Q: What is the target?

A: It is 2-amino-4-hydroxy-6-hydroxymethyldihydropteridine pyrophosphokinase, a folate-pathway enzyme, from Bacteroidetes bacterium HGW-Bacteroidetes-6.

Q: The target sequence is: MTIKNIVNKVFLSFGANIGNRRKNIELAFELIQKNDGKIIQTSHFYESTPLGFDSAHLFLNCCVELETYLNPQELILQLLKIESALKRQRFDPNRGYVDRTIDIDIIFYNDVIVEHSLLTIPHPRMQERLFVLKPLSEICPDFVHPVLKKTIAELLAECADVSKVELTLGL

The starting binder, a 79-residue minibinder, is: QTLDIDLRKISPLDLFEILDAFLSGTDDDIEIKVIGKNGKTRKAKFNKKGAKSSDDLPDQYKDLLRELIDAFEDDDDDQ

Backbone model:
């Protein structure tokens, strides 16, 4: 049986706010490239500083372009496995979830629209999040959002998010 | 509503499909009882009625899936 390989273009968003934030994100890159696909582009890192009094939990954020053979369900399960490997989480039946070392979100999978209870693509709030739009605009400013019918550059320009999101100098 | 899951008997993809169907099928508060790979039982509760805002549910469902994947990958005696 001859099967033509289908490579899917995916945009991911990464966030980390505890521990060694940069190392946690870079370890996630290593695990993704080992098991799940090829990272084609990586944005710079940004630091998210919420306005007002919540500066004690600063996030480090970036976006990547990924090429993968995984379908959306396979991909989200692999990404959740990576999150688990980098931070072992336990349910607290009285308080819900506890701290995480890394969050990985699928922003786009190609021009598809997926609406499961457990998985929504494009990510339903990416257009409201400056910490997604700034790094994403570095790697795909001309990509057209398949629902909103606007480019990433246009979404960034009209974003109402007032949070402080600043490029970290890699030094 | 109550969902019982035995991770010794299903794959992560099966878990995704079962949980997605269960969450789509109920508006009530849920309790999920999970038997992990090590045979230990865990419970998770999710207050669906208290999170009926449309903005809250996708994050809470993803958090629930995260916790179940942790239980799937948790191997307390794996040394």
């Amino acid at each position: 049986m001859t099967i033509k390989n289908i490579v899917n273009k995916v945009f991911l968003s990464f966030g980390a706010n505890i521990g060694n934030r940069r190392k946690n994100i870079e370890l996630a890159f290593e695990l993704i490239q080992k098991n799940d696909g090829k990272i084609i582009q990586t944005s710079h890192f940004y630091e998210s500083t919420p306005l007002g009094f919540d500066s004690a939990h600063l996030f480090l954020n970036c976006c990547v372009e990924l090429e993968t053979y995984l379908n959306p369900q396979e991909l989200i399960l692999q990404l959740l496995k990576i999150e688990s490997a980098l931070k072992r989480q336990r349910f607290d039946p009285n308080r819900g979830y506890v701290d995480r070392t890394i969050d990985i979100d699928i922003i786009f999978y190609n021009d598809v629209i997926v609406e499961h209870s457990l998985l929504t693509i494009p990510h339903p709030r990416m257009q409201e999040r400056l910490f997604v739009l700034k790094p994403l605009s570095e790697i795909c400013p001309d990509f057209v959002h398949p629902v909103l019918k606007k480019t990433i550059a246009e979404l960034l320009a009209e974003c109402a998010d007032v949070s402080k999101v600043e490029l970290t100098l890699g030094l | 509503q109550t969902l019982d899951i035995d991770l010794r008997k299903i794959s992560p993809l099966d878990l995704f499909e079962i949980l997605d169907a269960f969450l789509s099928g109920t508006d009530d508060d849920i309790e999920i009882k999970v038997i992990g790979k090590n045979g230990k039982t865990r419970k998770a509760k999710f207050n669906k009625k208290g999170a009926k805002s449309s903005d809250d549910l996708p994050d809470q469902y993803k958090d629930l899936l995260r916790e179940l994947i942790d239980a799937f990958e948790d191997d307390d005696d794996d040394q």

Where do they meet?

A: The binder's first and third helices lie against the target's helical stretch from Gln73 to Arg88, a strand around Asp103 and a loop from His116 to Arg125. All structures and binding changes here are computed, not measured. Each variant is compared with the incumbent, the best design so far.

Q: In the binder, Leu13 in helix 1 touches target Gln73 and Leu77, while in helix 3 Asp63 pairs with target Arg100 and Glu67 meets Phe91. Can p.Leu13Glu/p.Asp63Glu/p.Glu67Arg out-bind the starting design?

A: No, it is predicted to fall short. Glu13 and Arg67 find no lasting partner, and Glu63 only grazes Arg100. A charge probably suits Leu77's greasy surface poorly, but the replacements share the blame.

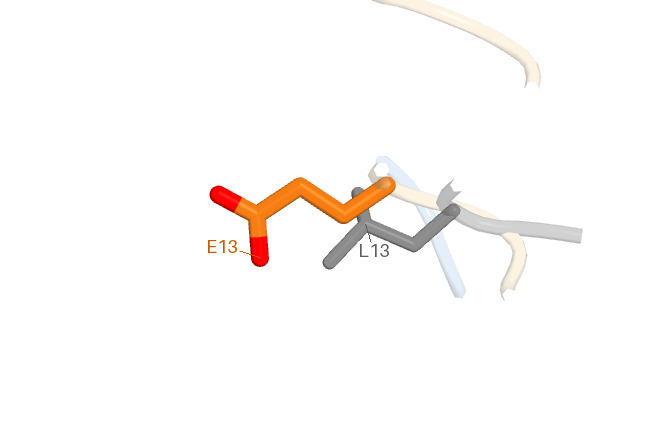
The p.Leu13Glu site, old binder overlaid on the new pose, with the old side chain gray and the new orange; target residues, otherwise blue, are too distant to appear. In every panel, a dashed line is a polar contact in that particular model; the text goes by what most predictions agree on, which may be fewer bonds.

Q: Binder Ile69 in helix 3 rests on target Leu80; Phe22 in helix 1 and loop residue Asp76 lack steady partners. Does p.Phe22Ile/p.Ile69Val/p.Asp76Glu bind less or more avidly?

A: Less avidly, by prediction. Val69 touches target Leu80 and Lys81, but binder Leu19 and Asp20 lose Leu118. Smaller hydrophobic side chains may shift the helices, though no replacement is isolated.

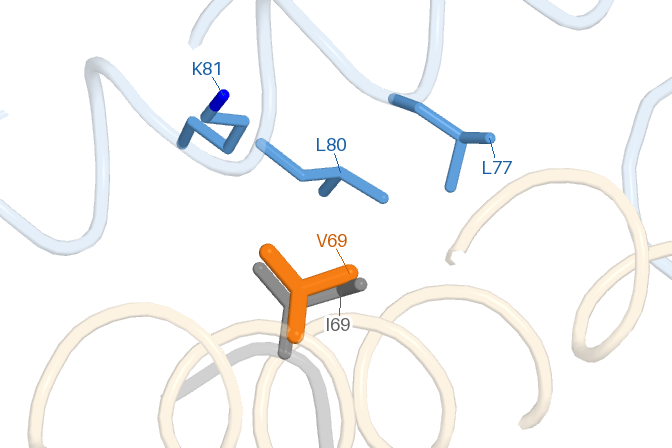
The p.Ile69Val site with target Leu77, Leu80 and Lys81.

Q: Can p.Ile69Trp alone, at that same Leu80 contact, be regarded as beneficial?

A: No, it is predicted to be detrimental. Trp69 reaches target Leu77 as well as Leu80, but binder Glu73 leaves Lys81 and the salt bridges rearrange. The bulky ring may displace helix 3.

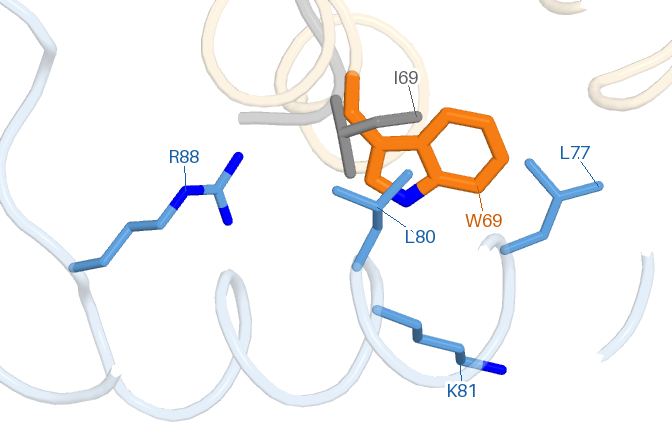
The p.Ile69Trp site with target Leu77, Leu80, Lys81 and Arg88.

Q: Binder Pro12 in helix 1 just brushes target Leu77. If the incumbent acquires p.Pro12Gly, which way would binding move?

A: Downward, most likely, and the predicted placement becomes unreliable. Flexible glycine may loosen the start of the helix.

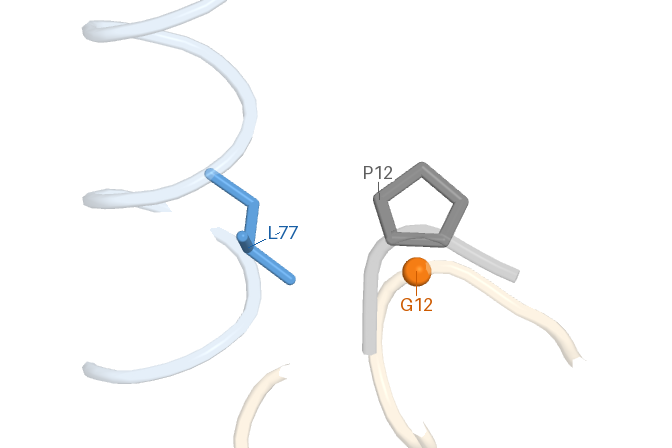
The p.Pro12Gly site with target Leu77.

Q: Binder Asp76 sits in a loop without a regular partner. Would you keep p.Asp76Gln or drop it?

A: Either way; predicted binding hardly shifts, so the incumbent stays. Gln76 also has no partner, suggesting this charge matters little.

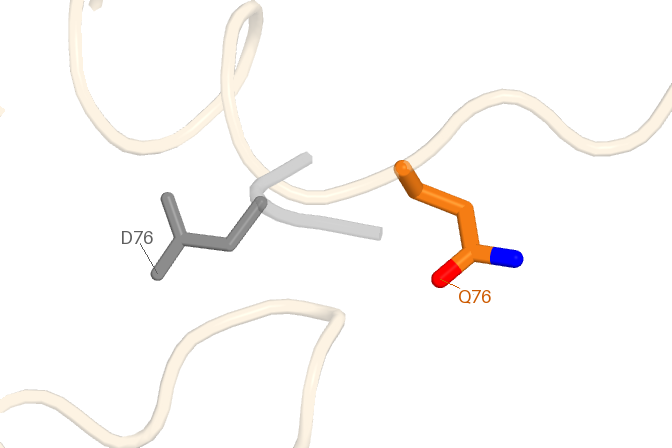
The p.Asp76Gln site, old binder overlaid on the new pose, with no target residue nearby.

Q: Binder Leu23 in helix 1 leans on target Leu118. Can p.Leu23Phe out-bind the incumbent?

A: No, it falls short in the prediction, with no dependable pose. A rigid ring may not fit where leucine does.

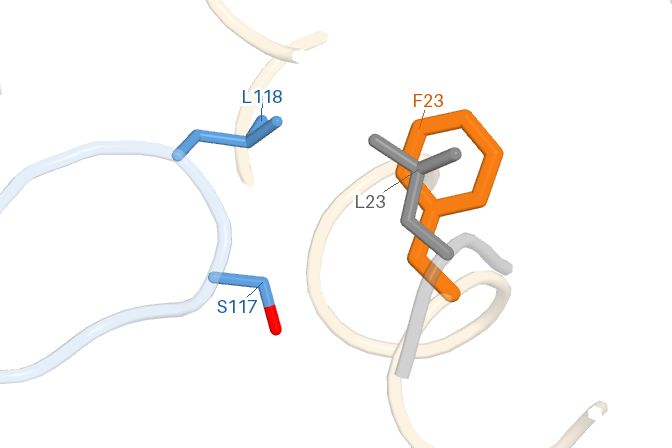
The p.Leu23Phe site with target Ser117 and Leu118.

Q: Binder Glu17 in helix 1 holds nothing on the target. Does p.Glu17Leu bind less or more avidly?

A: About equally avidly, as modelled, and it is not adopted. Leu17 makes no lasting contact either, so its hydrophobicity apparently goes unused.

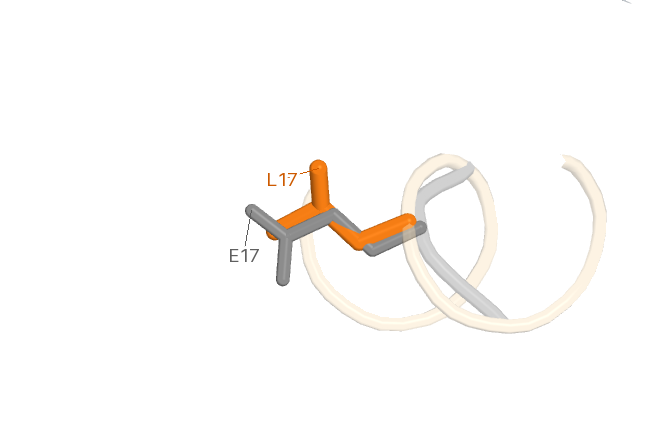
The p.Glu17Leu site, with no target residue nearby.

Q: Binder Asp20 in helix 1 hydrogen-bonds to target His116 and the Ser117 and Leu118 backbone. Binder Lys62 in helix 3 bonds to the Ile104 backbone and pairs with Asp105, while loop residue Asp75 is free. Is p.Asp20Gln/p.Lys62Arg/p.Asp75Ser beneficial?

A: No, it is predicted to be inconsequential and is not retained. Gln20 bonds to Ser117 and the Leu118 backbone but leaves His116. Arg62 keeps Asp105 and trades Ile104 for target Ile76, while Ser75 stays free. Gains and losses may cancel.

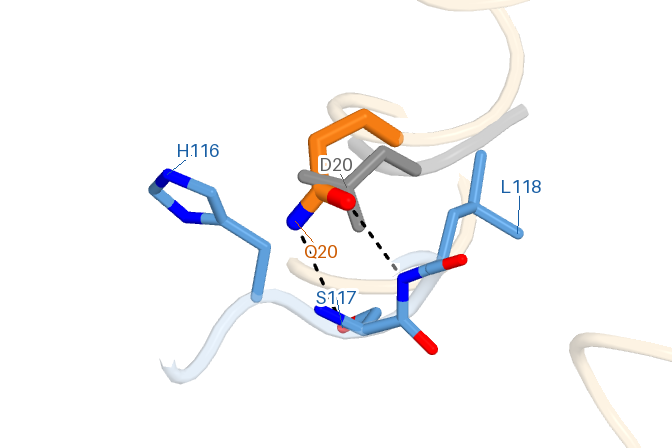
The p.Asp20Gln site with target His116, Ser117 and Leu118.

Q: Binder Asp59 in helix 3 forms a salt bridge with target Arg125. Where would p.Asp59Ile send binding?

A: Downward, the prediction suggests. Ile59 has no steady partner, and binder Phe16 and Leu19 lose some hydrophobic contact. Losing the charge that complements Arg125 is a likely cause.

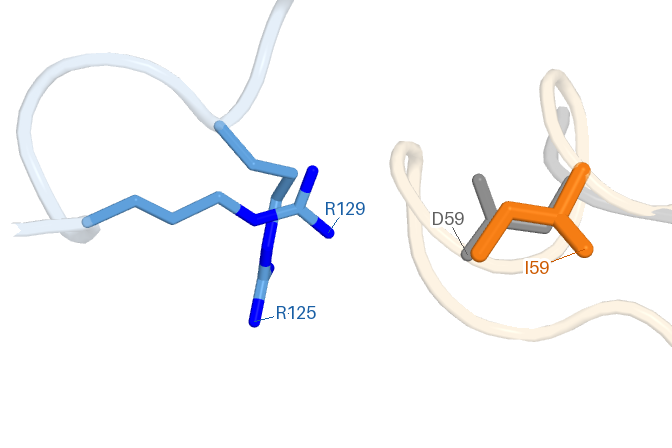
The p.Asp59Ile site with target Arg125 and Arg129.

Q: Returning to binder Pro12, lightly touching target Leu77, would you keep p.Pro12Glu?

A: Drop it; predicted binding suffers and the pose is uncertain. As with glycine, losing proline's rigidity may matter.

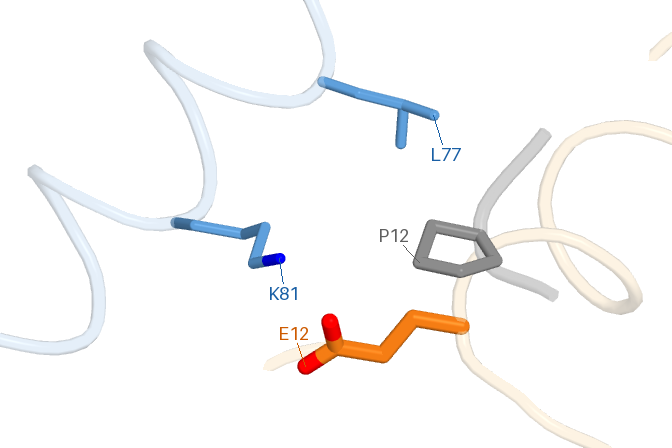
The p.Pro12Glu site with target Leu77 and Lys81.

Q: Can p.Pro12Ala, at the same glancing contact, out-bind the incumbent?

A: No, it is expected to fall short. Ala12 skims target Leu77 and Lys81, while binder Phe16 loses Leu119 and binder Leu19 loses Leu118. Glycine, glutamate and alanine all do worse, suggesting that proline helps position helix 1.

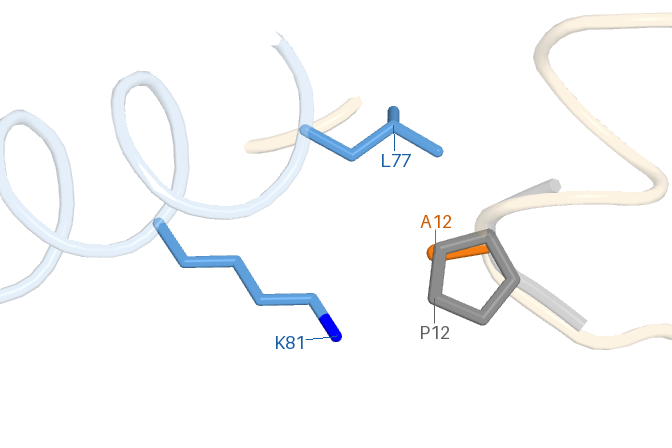
The p.Pro12Ala site with target Leu77 and Lys81.

Q: Binder Glu67 in helix 3 lies against target Phe91. Does p.Glu67Ile bind less or more avidly?

A: Less avidly, as computed. Ile67 loses Phe91, as arginine does here, and binder Leu65 loses Leu118. Hydrophobicity alone apparently does not secure a contact with that ring.

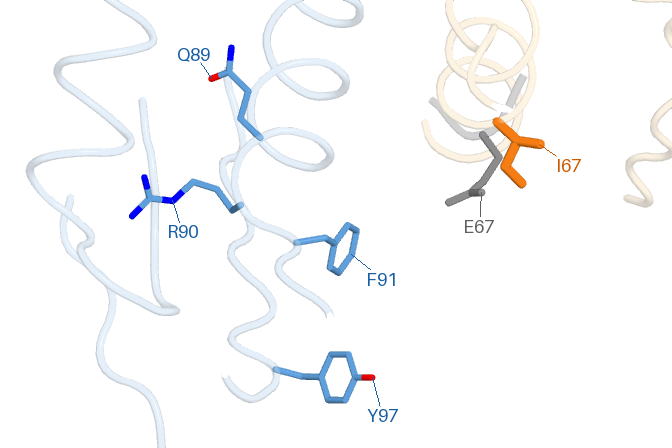
The p.Glu67Ile site with target Gln89, Arg90, Phe91 and Tyr97.

Q: Binder Leu15 in helix 1 has no stable contact with the target. Can p.Leu15Met be regarded as beneficial?

A: Yes, it is predicted to be beneficial and becomes the incumbent. Met15 has no target partner either, so contacts do not explain the gain.

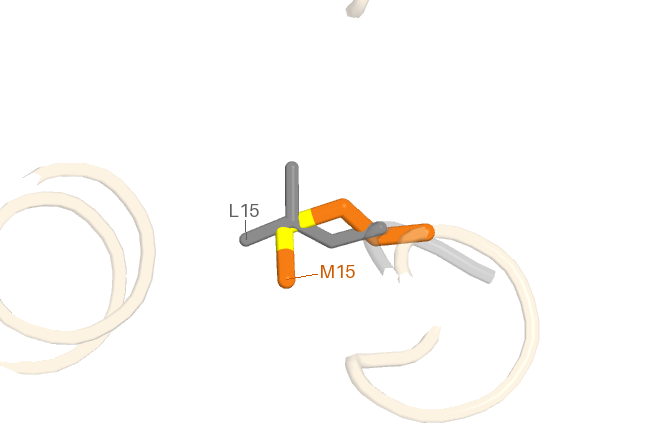
The p.Leu15Met site, with no target residue nearby.

Q: Binder Phe16 in helix 1 now nestles against target Gln73, Leu77 and Leu118. If the incumbent acquires p.Phe16Tyr, which way would binding move?

A: Upward, according to the prediction, so it is carried forward. Tyr16 keeps those neighbors and adds a hydrogen bond to target His116, while binder Tyr61 gains Leu118 and binder Leu65 gains Leu77. The ring seems to preserve the packing as its hydroxyl reaches a polar edge.

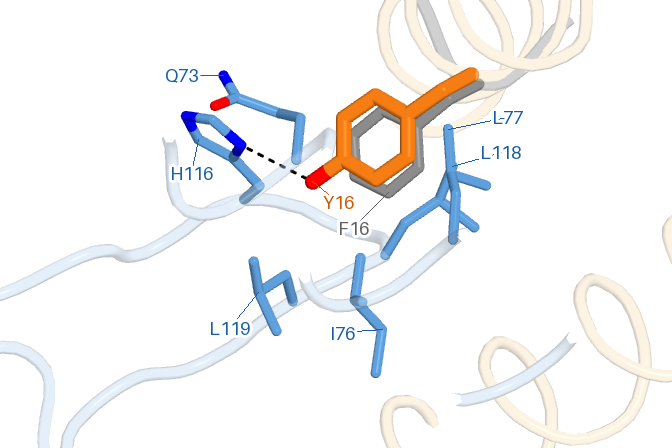
The p.Phe16Tyr site with target Gln73, Ile76, Leu77, His116, Leu118 and Leu119.

Q: Binder Glu73 in helix 3 touches target Lys81 and makes a backbone hydrogen bond to Arg88. Keep p.Glu73Val or drop it?

A: Drop it; modelled binding suffers. Val73 touches only target Ser84. A long acidic side chain probably suits this basic patch better than a short nonpolar one.

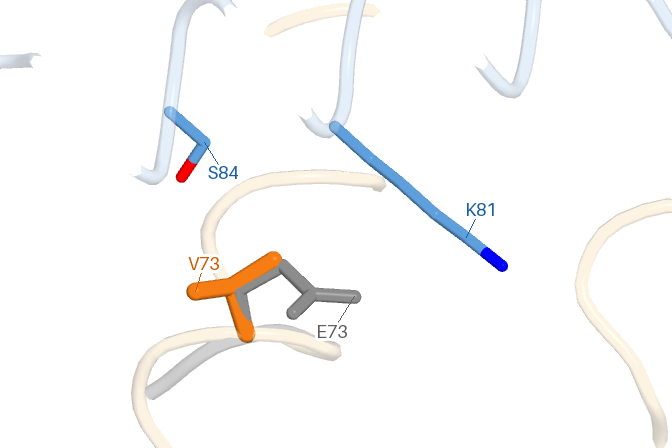
The p.Glu73Val site with target Lys81 and Ser84.

Q: Binder Glu17 is unpartnered, Asp20 touches target His116 and bonds to the Ser117 and Leu118 backbone, and loop residue Asp55 has a backbone hydrogen bond to target Arg125. Can p.Glu17Phe/p.Asp20Gln/p.Asp55Asn out-bind the incumbent?

A: Yes, it is predicted to, and becomes the incumbent. Phe17 meets target Gln73, Gln20 bonds to Ser117 and the Leu118 backbone, and Asn55 only grazes Arg125. Binder Tyr16 switches its hydrogen bond from His116 to the Leu119 backbone, Leu13 gains Gln73 and Glu74, and Leu23 leaves the target loop. Helix 1 may sit better, but no single replacement can be credited, and Gln20 also appears in the earlier tie.

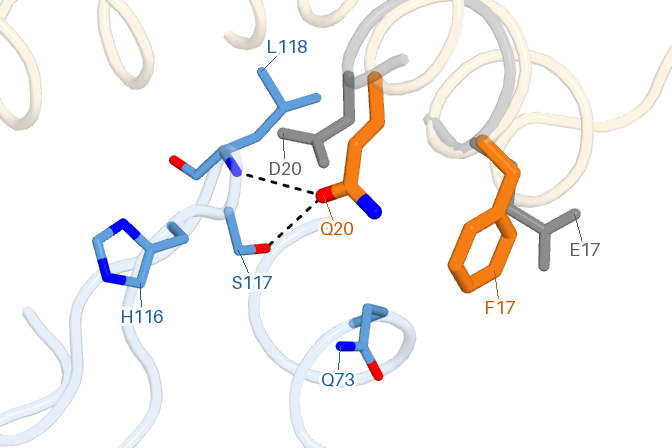
The p.Glu17Phe and p.Asp20Gln sites with target Gln73, His116, Ser117 and Leu118.

Q: Binder Leu13 now touches target Gln73, Glu74 and Leu77. Does p.Leu13Met bind less or more avidly?

A: Less avidly, in the prediction. Met13 keeps those neighbors, but binder Tyr16 and Gln20 lose their hydrogen bonds to the target loop's backbone. Leucine's branched shape may seat the helix better.

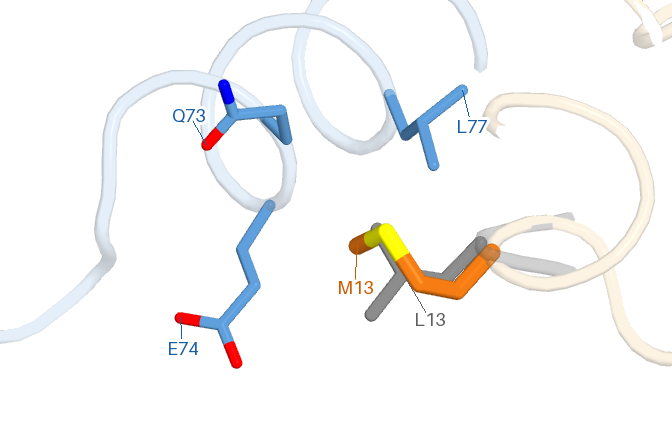
The p.Leu13Met site with target Gln73, Glu74 and Leu77.

Q: Binder Lys37 lies in a loop with no persistent target contact. Is p.Lys37Phe beneficial?

A: No, it is predicted to be severely detrimental, and no trustworthy pose emerges. Contacts do not explain this; an aromatic ring here might disturb the binder's own fold.

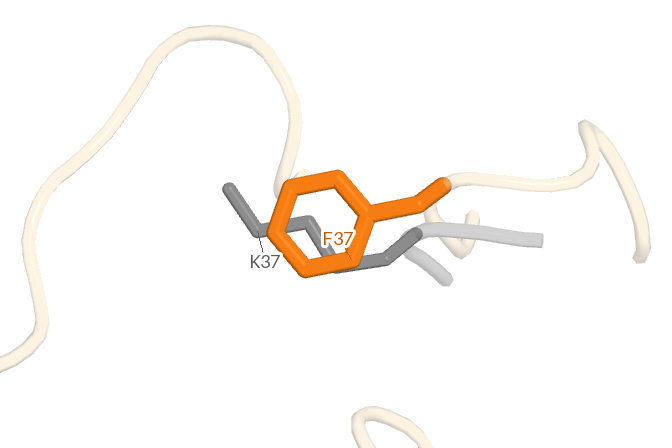
The p.Lys37Phe site, variant overlaid on the earlier pose, with no target residue nearby.

Q: Which design is best overall?

A: The one carrying p.Leu15Met/p.Phe16Tyr/p.Glu17Phe/p.Asp20Gln/p.Asp55Asn. It is predicted to bind far better than the start, with a confidently modelled interface.

Its sequence is: QTLDIDLRKISPLDMYFILQAFLSGTDDDIEIKVIGKNGKTRKAKFNKKGAKSSNDLPDQYKDLLRELIDAFEDDDDDQ

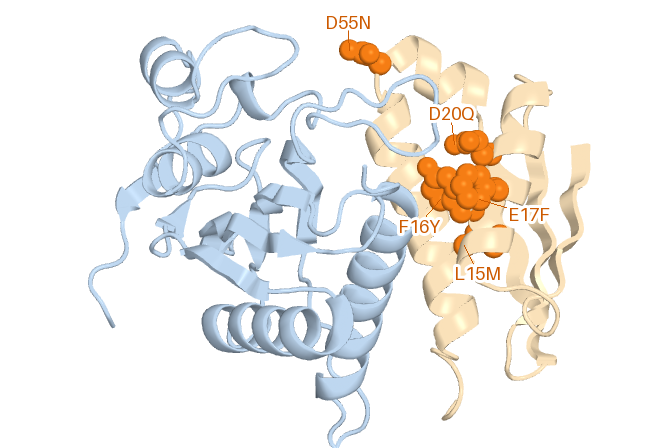
The final complex, target pale blue and binder pale orange, with side chains that differ from the start as orange spheres.

Q: What does this target want from a binder?

A: The predictions favor hydrophobic cover for target Leu77, Leu80 and Leu118, supplied by binder Leu13, Tyr16, Leu19, Tyr61, Leu65 and Ile69. Tyrosine at binder position 16 combines packing with hydrogen bonding to the target loop, which Gln20 also holds. Binder Phe17 adds contact with target Gln73, though its own contribution is untested.

Around that core, they favor complementary charges: binder Asp59 for target Arg125, Lys62 and Arg66 for the target's acidic Glu83, Asp103 and Asp105, and Asp70 and Glu73 for target Lys87 and Arg88. They also favor Pro12, Met15 and Lys37 in the binder, despite little or no target contact. They disfavor larger rings at binder positions 23 and 69, methionine at 13, and short or branched nonpolar side chains in place of the acids at 59, 67 and 73.